# Refining a nanobody against a TnsA endonuclease domain protein

The starting design was a 119-residue nanobody, modelled against a TnsA endonuclease N-terminal domain-containing protein from Gammaproteobacteria.

Target sequence: MGRRRKLEALADFQRALKNKYGLGEGDSYKPWLRVQDVRSRGNSGKIQGIKVNREHHMLSEHESCFFYIAEFCDSVIDIREQFPLLPLDLSVKIAKTFGVDHPIVPGSKSPNVMTTDFVLTRSDGVNTWYEAVSVKPAEKLTDKRIAEKLDIERNWWQLQEFRSICS

Starting nanobody: EVQLVESGGGLVQPGGSLRLSCAASGRTDSILRVGWFRQAPGQEREFVALIRWSNNSTDYSDSAKGRFTISRDNAKNTVYLQMNSLKPEDTGVYFCAAKVNIPKLRTYWGQGTQVTVSS

Computed backbone of the complex, before any changes:
Amino acid sequence: MGRRRKLEALADFQRALKNKYGLGEGDSYKPWLRVQDVRSRGNSGKIQGIKVNREHHMLSEHESCFFYIAEFCDSVIDIREQFPLLPLDLSVKIAKTFGVDHPIVPGSKSPNVMTTDFVLTRSDGVNTWYEAVSVKPAEKLTDKRIAEKLDIERNWWQLQEFRSICS
Amino acid sequence: EVQLVESGGGLVQPGGSLRLSCAASGRTDSILRVGWFRQAPGQEREFVALIRWSNNSTDYSDSAKGRFTISRDNAKNTVYLQMNSLKPEDTGVYFCAAKVNIPKLRTYWGQGTQVTVSS
């Protein structure tokens, strides 16, 4: 059991990056958000991976279900959960361009770092590519605020020329 | 190689029960995990339940929790999915899959068994 770190201000985000959160791949990847970093009323938990030999941090049951689908898919060779959309000013600029509010730290006016639920590294034996996947319950896809956040996320990934999938 | 054969599917009324079986044969000595997945027409395959070979620990999807139980019989190399309180939305083809390390990590899939829940 580790102590909860603060992720409430720019200095906290810079410290997280210095400590390699959101960086690396495979066994060395450290997710931006860990189970212990969030207050959860849902079924969050850690799952020991077999494609990637580390504990993966799932923040909802929908994420856990998707994780198992990805892990049983032979073309998936890496699974990076809770991938940060950085630099922060880029997602803020995208939100401004779309005329929508960027997520803020609860109880604050400071912008928060957004995350993508999963970044998959895929291979067919010849080519390697990446897929960004956002996992949301179907009933939440009609929520205007969730749709706004997904639009920011989708555009962020388009600027990186990555494939993106809403699941 | 590993071969998986599902059985136990069928037509059942809402509220009914079925027990699916997944019989494994071939080089079963390196099975790490077995999962059940399902797919309805026009839908993506979804996770149902998983059992780990090392310690028999299990995980379930939201829709399966409280209604379905995954278990195994080591002597028969068979994994079961007991499905109770079945609903029309449980209708689909149910597949078992095994993650196996021989000599590299691979997934073997069964052919599927149809489950239809209809009044």

Every structure and binding outcome here came from computation, not experiment. Residues are numbered sequentially along each chain, without an antibody numbering scheme.

The nanobody lay against a target helix, with its F37, F47, L50 and A97 together covering target C65, Y68, I69 and F72. In CDR2, R52 and D59 hydrogen-bonded to target Y68. In CDR1, R33 formed a salt bridge with target E71, while K99 and T107 of CDR3 reached target D74 in a neighboring loop. This design was the first lead, and each round made a pair of replacements in the current lead.

## CDR3 around target F72 and D74

Once A97L and R106N were introduced in round 1, the predicted interaction weakened sharply. Binder A97 had rested against target F72, while R106 had only grazed target D74. The variant could not be placed reliably, so its contacts were unknown, though leucine may have been too large for the alanine's space.

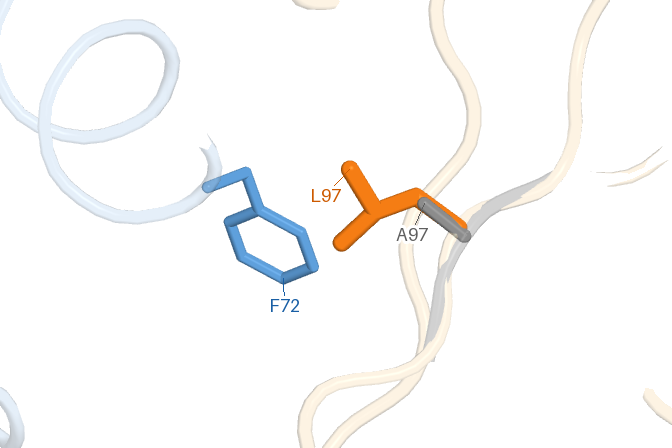
A97L beside target F72, with the variant overlaid on the earlier pose, the old side chain in gray, the new one in orange and the target in blue. Each close-up shows one of several predicted models, with close polar atoms joined by dashes; the discussion ignores those that don't recur across predictions.

As a variant of the current lead, A97Q with L105E was predicted in round 2 to be a far weaker binder. Again, no dependable pose emerged. Glutamine added bulk beside target F72, and glutamate put a charge where binder L105 had met the nonpolar target I50. Either could have been costly.

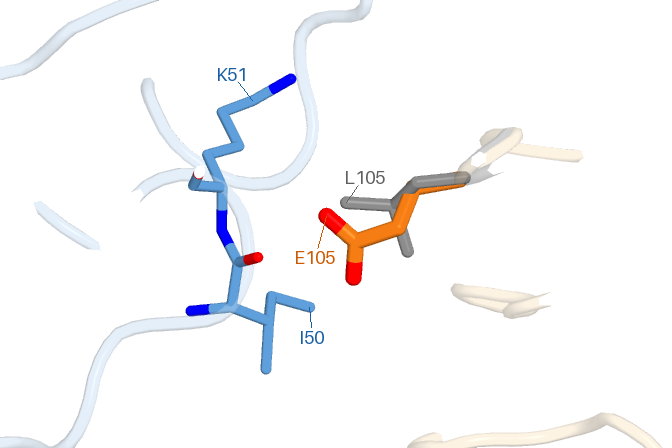
L105E near target I50 and K51, with the variant overlaid on the earlier pose.

Set against the current lead, I102L with R106K came out better in the round 3 prediction. Binder K106 formed a salt bridge with target D74, which the arginine had hardly reached, and binder D62 gained a backbone hydrogen bond to target E61. Position 102 made no lasting target contact with either side chain, so the new charge pair seemed the likelier contributor. Both replacements were carried forward.

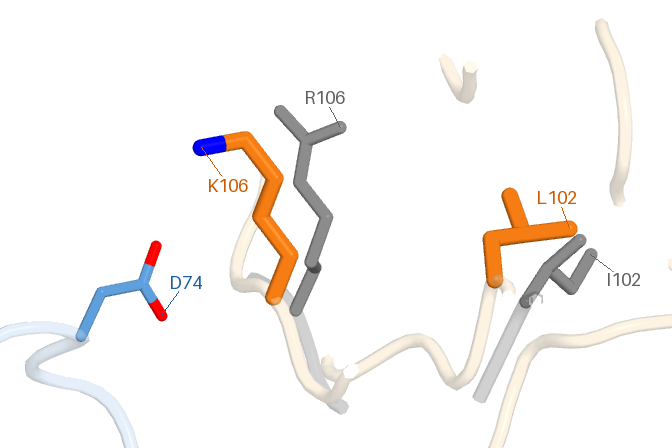
R106K and I102L, shown with target D74.

In round 4, N56G with K99L brought a gain in predicted affinity. Binder K99 had touched target F72, paired with target D74 and hydrogen-bonded to the backbone of target E71, but it also sat near the like charge of target K51. Leucine gave up the polar bonds and nestled against target I50 and F72, while binder L105 gained contact with target K51.

Relief of repulsion and better nonpolar packing plausibly outweighed the lost bonds. Binder position 56 had no consistent target contact before or after, although an indirect effect remained possible. Both replacements joined the current lead.

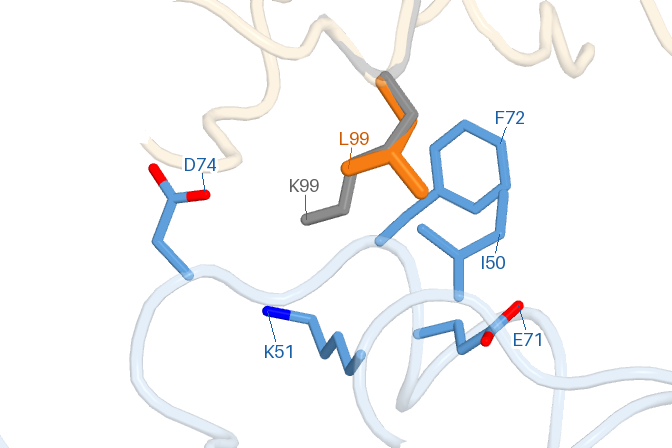
K99L among target I50, K51, E71, F72 and D74.

## CDR1 and CDR3 beside target I50

After R33L and G35T in round 5, the nanobody was predicted to hold the target far more loosely than the current lead did. Binder R33 had provided a salt bridge to target E71 and a hydrogen bond to the backbone of target Q48. Leucine lost both, kept contact with target I50 and added target F72. Binder T35 also pressed against that phenylalanine, which glycine had only brushed. Lost polar bonds or crowding around the ring could have explained the result, and this round could not separate them.

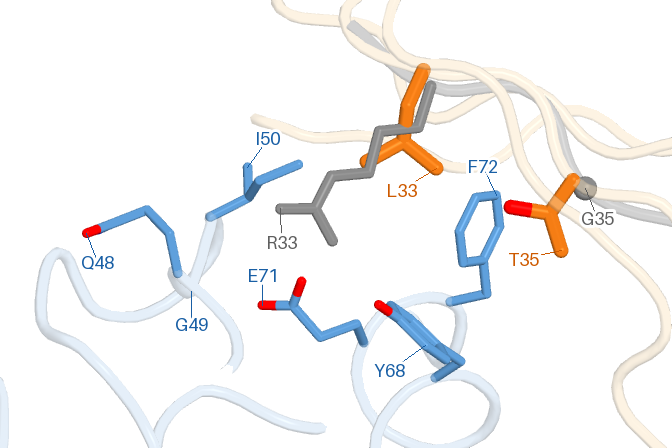
R33L and G35T with target Q48, I50, Y68, E71 and F72.

For the nanobody carrying L99R and K106R in round 6, the modelled association was strongly disfavored relative to the current lead. Binder R99 recovered the polar bonds of the original lysine, but lost target I50 and returned a positive charge to the vicinity of target K51. Binder R106, meanwhile, failed to keep the salt bridge to target D74. The result fitted a preference for an uncharged side chain at position 99, without isolating it.

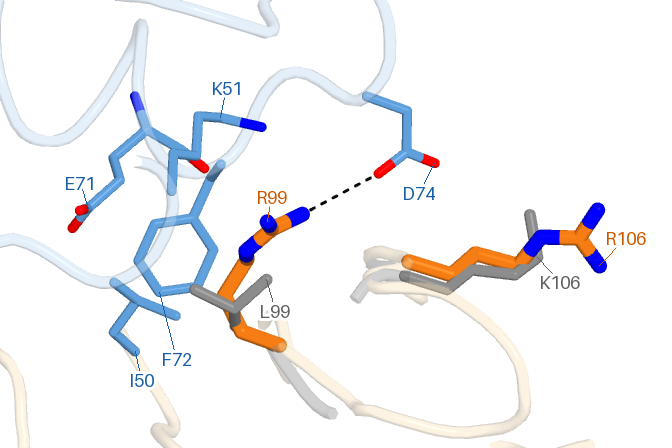
L99R and K106R with target I50, K51, E71, F72 and D74.

Once G35P and L105R were introduced in round 7, predicted binding fell steeply. Binder L105 had lain against target I50 and K51, so arginine there risked repulsion from the lysine. Proline at binder position 35 could have strained the backbone or crowded target F72. With no trustworthy pose, both explanations remained conjecture.

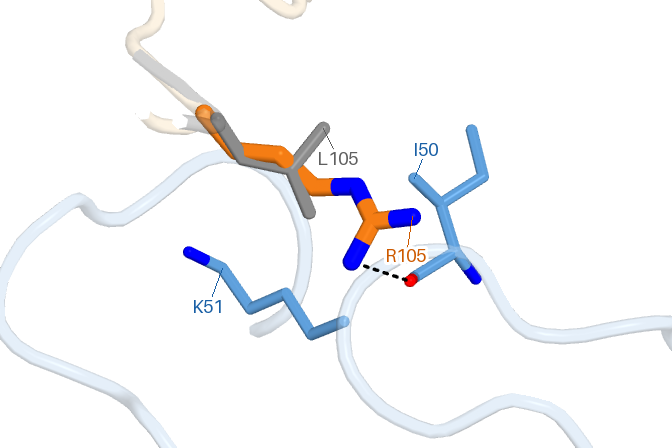
L105R beside target I50 and K51.

As a variant of the current lead, R33A with K106R was a stronger predicted binder in round 8. Alanine surrendered the bonds to target Q48 and E71 and only skimmed target I50 and F72. Its neighbors adjusted: binder F37 gained contact with target Y68, binder L50 met target F72, and binder R52 moved its hydrogen bond from target Y68 to the backbone of target Q48. This time, binder R106 kept the salt bridge to target D74.

A smaller residue at position 33 may have let the surrounding surface settle more closely. The bonds made by binder R33 appeared dispensable, which made crowding the more plausible reading of round 5. Both replacements were kept, returning position 106 to its original arginine.

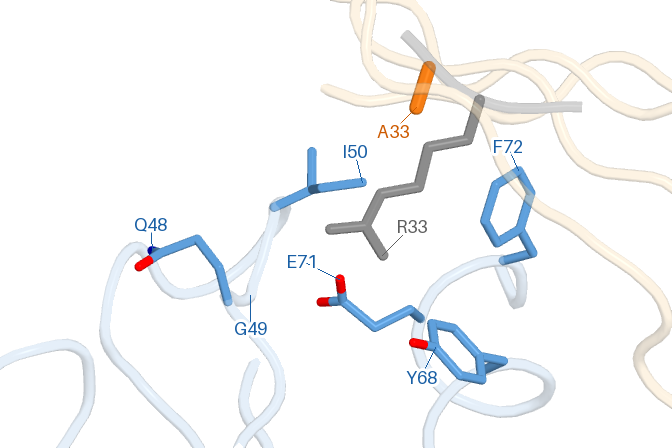
R33A with target Q48, I50, Y68, E71 and F72.

## CDR2 and the base of CDR3

Compared with the current lead, R52E with R106K fared far worse in the round 9 prediction and yielded no reliable pose. Binder R52 had donated a hydrogen bond to the backbone of target Q48, something a charged glutamate cannot do. Because lysine at binder position 106 had paired with target D74 in earlier leads, suspicion fell mainly on R52E.

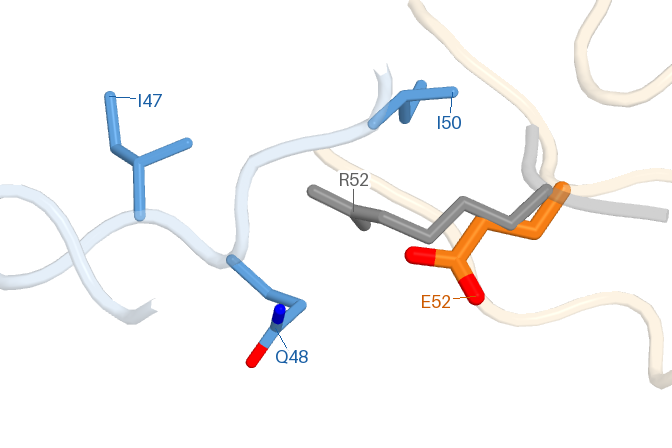
R52E near target I47, Q48 and I50, with the variant overlaid on the earlier pose.

In round 10, A97K with T107V produced a large loss of predicted affinity. Binder T107 had touched target F72 and hydrogen-bonded to its backbone and to target D74. Valine has a similar shape but lacks the hydroxyl, while lysine at binder position 97 put a long, charged chain where alanine had met target F72. The binding arrangement was uncertain, but all the larger residues tried at position 97 had now accompanied steep losses.

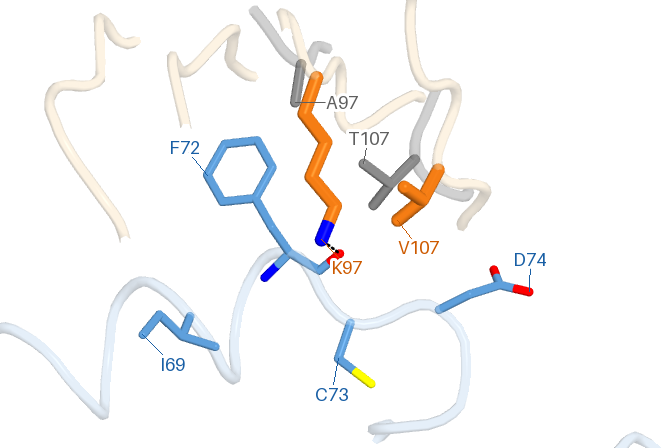
T107V and A97K with target I69, F72, C73 and D74.

After D59F and T107H in round 11, the modelled grip was much looser than that of the current lead. Binder position 59 lost its hydrogen bond to target Y68 and touched target C65 instead. Binder H107 met target I50 and F72 and bonded to the backbone of target E71, but no longer held target D74. The nanobody shifted, and its F37 and F47 came off target Y68. The new contacts apparently did not compensate for those given up.

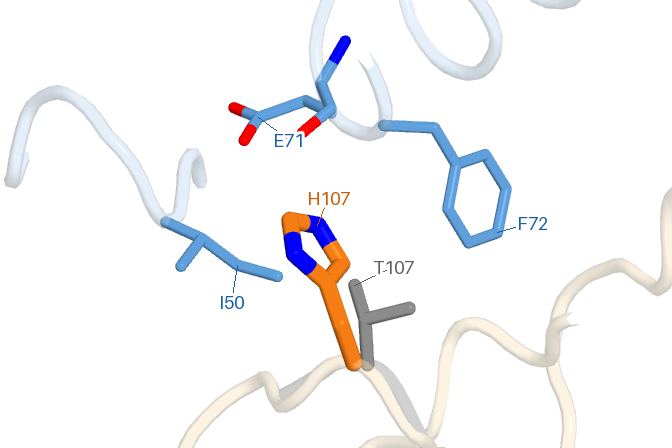
T107H with target I50, E71 and F72, with the old binder overlaid on the new pose.

## The nonpolar patch from target I50 to F72

For the nanobody carrying L32T and L105F in round 12, the predicted association was roughly on par with the current lead. Binder L32 had leaned on target I50, which threonine scarcely reached. Binder F105 covered both target I50 and K51, where leucine had met only the latter. A loss on one side may have offset a gain on the other, and neither replacement was adopted.

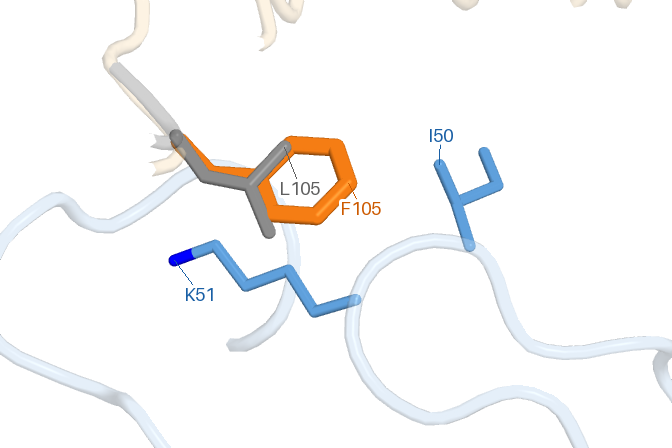
L105F beside target I50 and K51.

Once L32Q and L99Y were introduced in round 13, the computed interaction weakened greatly. Binder Q32 lost contact with target I50. Binder Y99 retained target I50 and F72 and extended to target K51, which binder L105 no longer touched. The larger ring may have displaced its neighbor, compounding the loss of nonpolar contact at position 32.

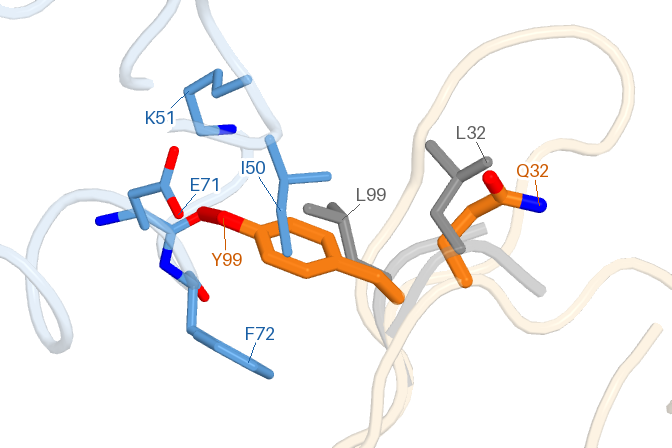
L99Y and L32Q with target I50, K51, E71 and F72.

As a variant of the current lead, L50P with T107V was expected to bind far more weakly in round 14. Binder L50 had spanned target I50, Y68 and F72, whereas proline reached only the last. The nanobody took a different pose, with its V107 against target F66 and the threonine's hydrogen bonds gone. Proline's tendency to disrupt strands and the missing hydroxyl were both plausible causes.

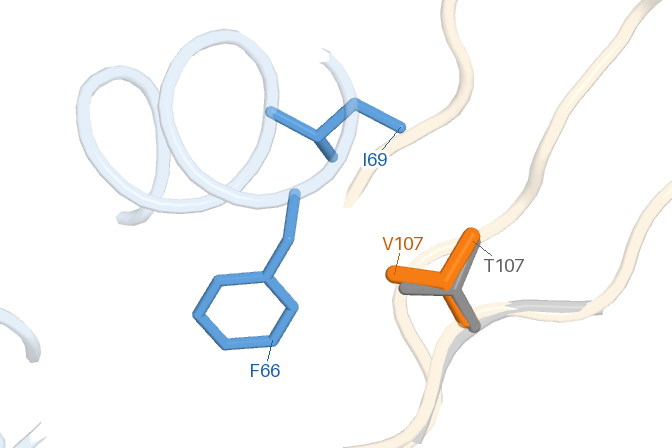
T107V with target F66 and I69, with the old binder overlaid on the new pose.

Judged against the current lead, R52N with L99Y came out far worse in the round 15 prediction. Asparagine may have been too short to reach the backbone of target Q48, and tyrosine too bulky for the leucine's place against target I50 and F72. No credible pose was available to check either idea.

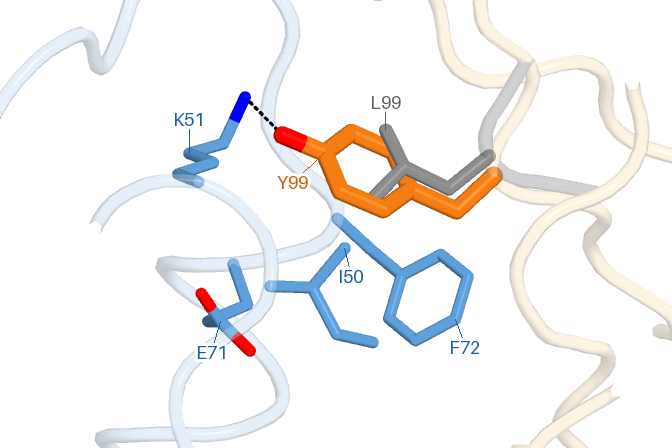
L99Y with target I50, K51, E71 and F72.

## The whole interface

The best design overall was the lead from round 8, which carried R33A, N56G, K99L and I102L. It was predicted to bind far better than the starting nanobody, and its interface was modelled with confidence.

Final nanobody: EVQLVESGGGLVQPGGSLRLSCAASGRTDSILAVGWFRQAPGQEREFVALIRWSNGSTDYSDSAKGRFTISRDNAKNTVYLQMNSLKPEDTGVYFCAALVNLPKLRTYWGQGTQVTVSS

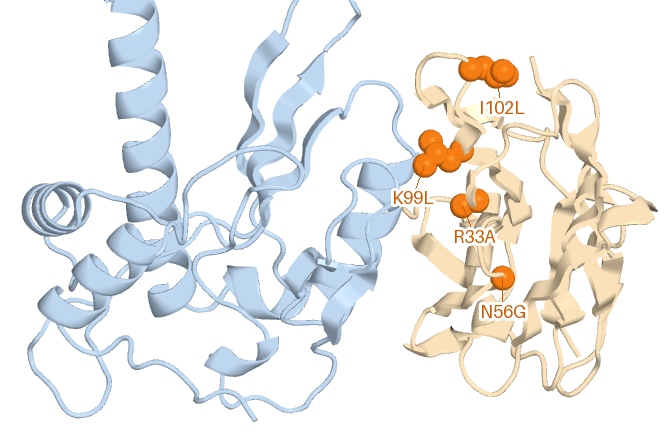
The final complex, with the target in pale blue, the nanobody in pale orange and side chains that differ from the start as orange spheres.

The predictions favored a close-fitting nonpolar surface over target I50, Y68, I69 and F72, supplied by binder L32, F37, F47, L50, A97 and L99. They favored small binder residues near target F72: alanine at 33 and 97, and glycine at 35. At binder position 99, designs with leucine outperformed those with lysine, arginine or tyrosine, while position 105 appeared to accept leucine or phenylalanine.

Around that core, the predictions favored keeping binder R52 for the backbone of target Q48, binder D59 for target Y68, and binder T107 for target F72 and D74. Either lysine or arginine at binder position 106 could pair with target D74. Because replacements came in pairs, these preferences remained inferences. The predictions weighed against positive charge near target K51, extra bulk around target F72, proline at binder positions 35 or 50, and removing the hydrogen-bonding groups at binder positions 52, 59 and 107.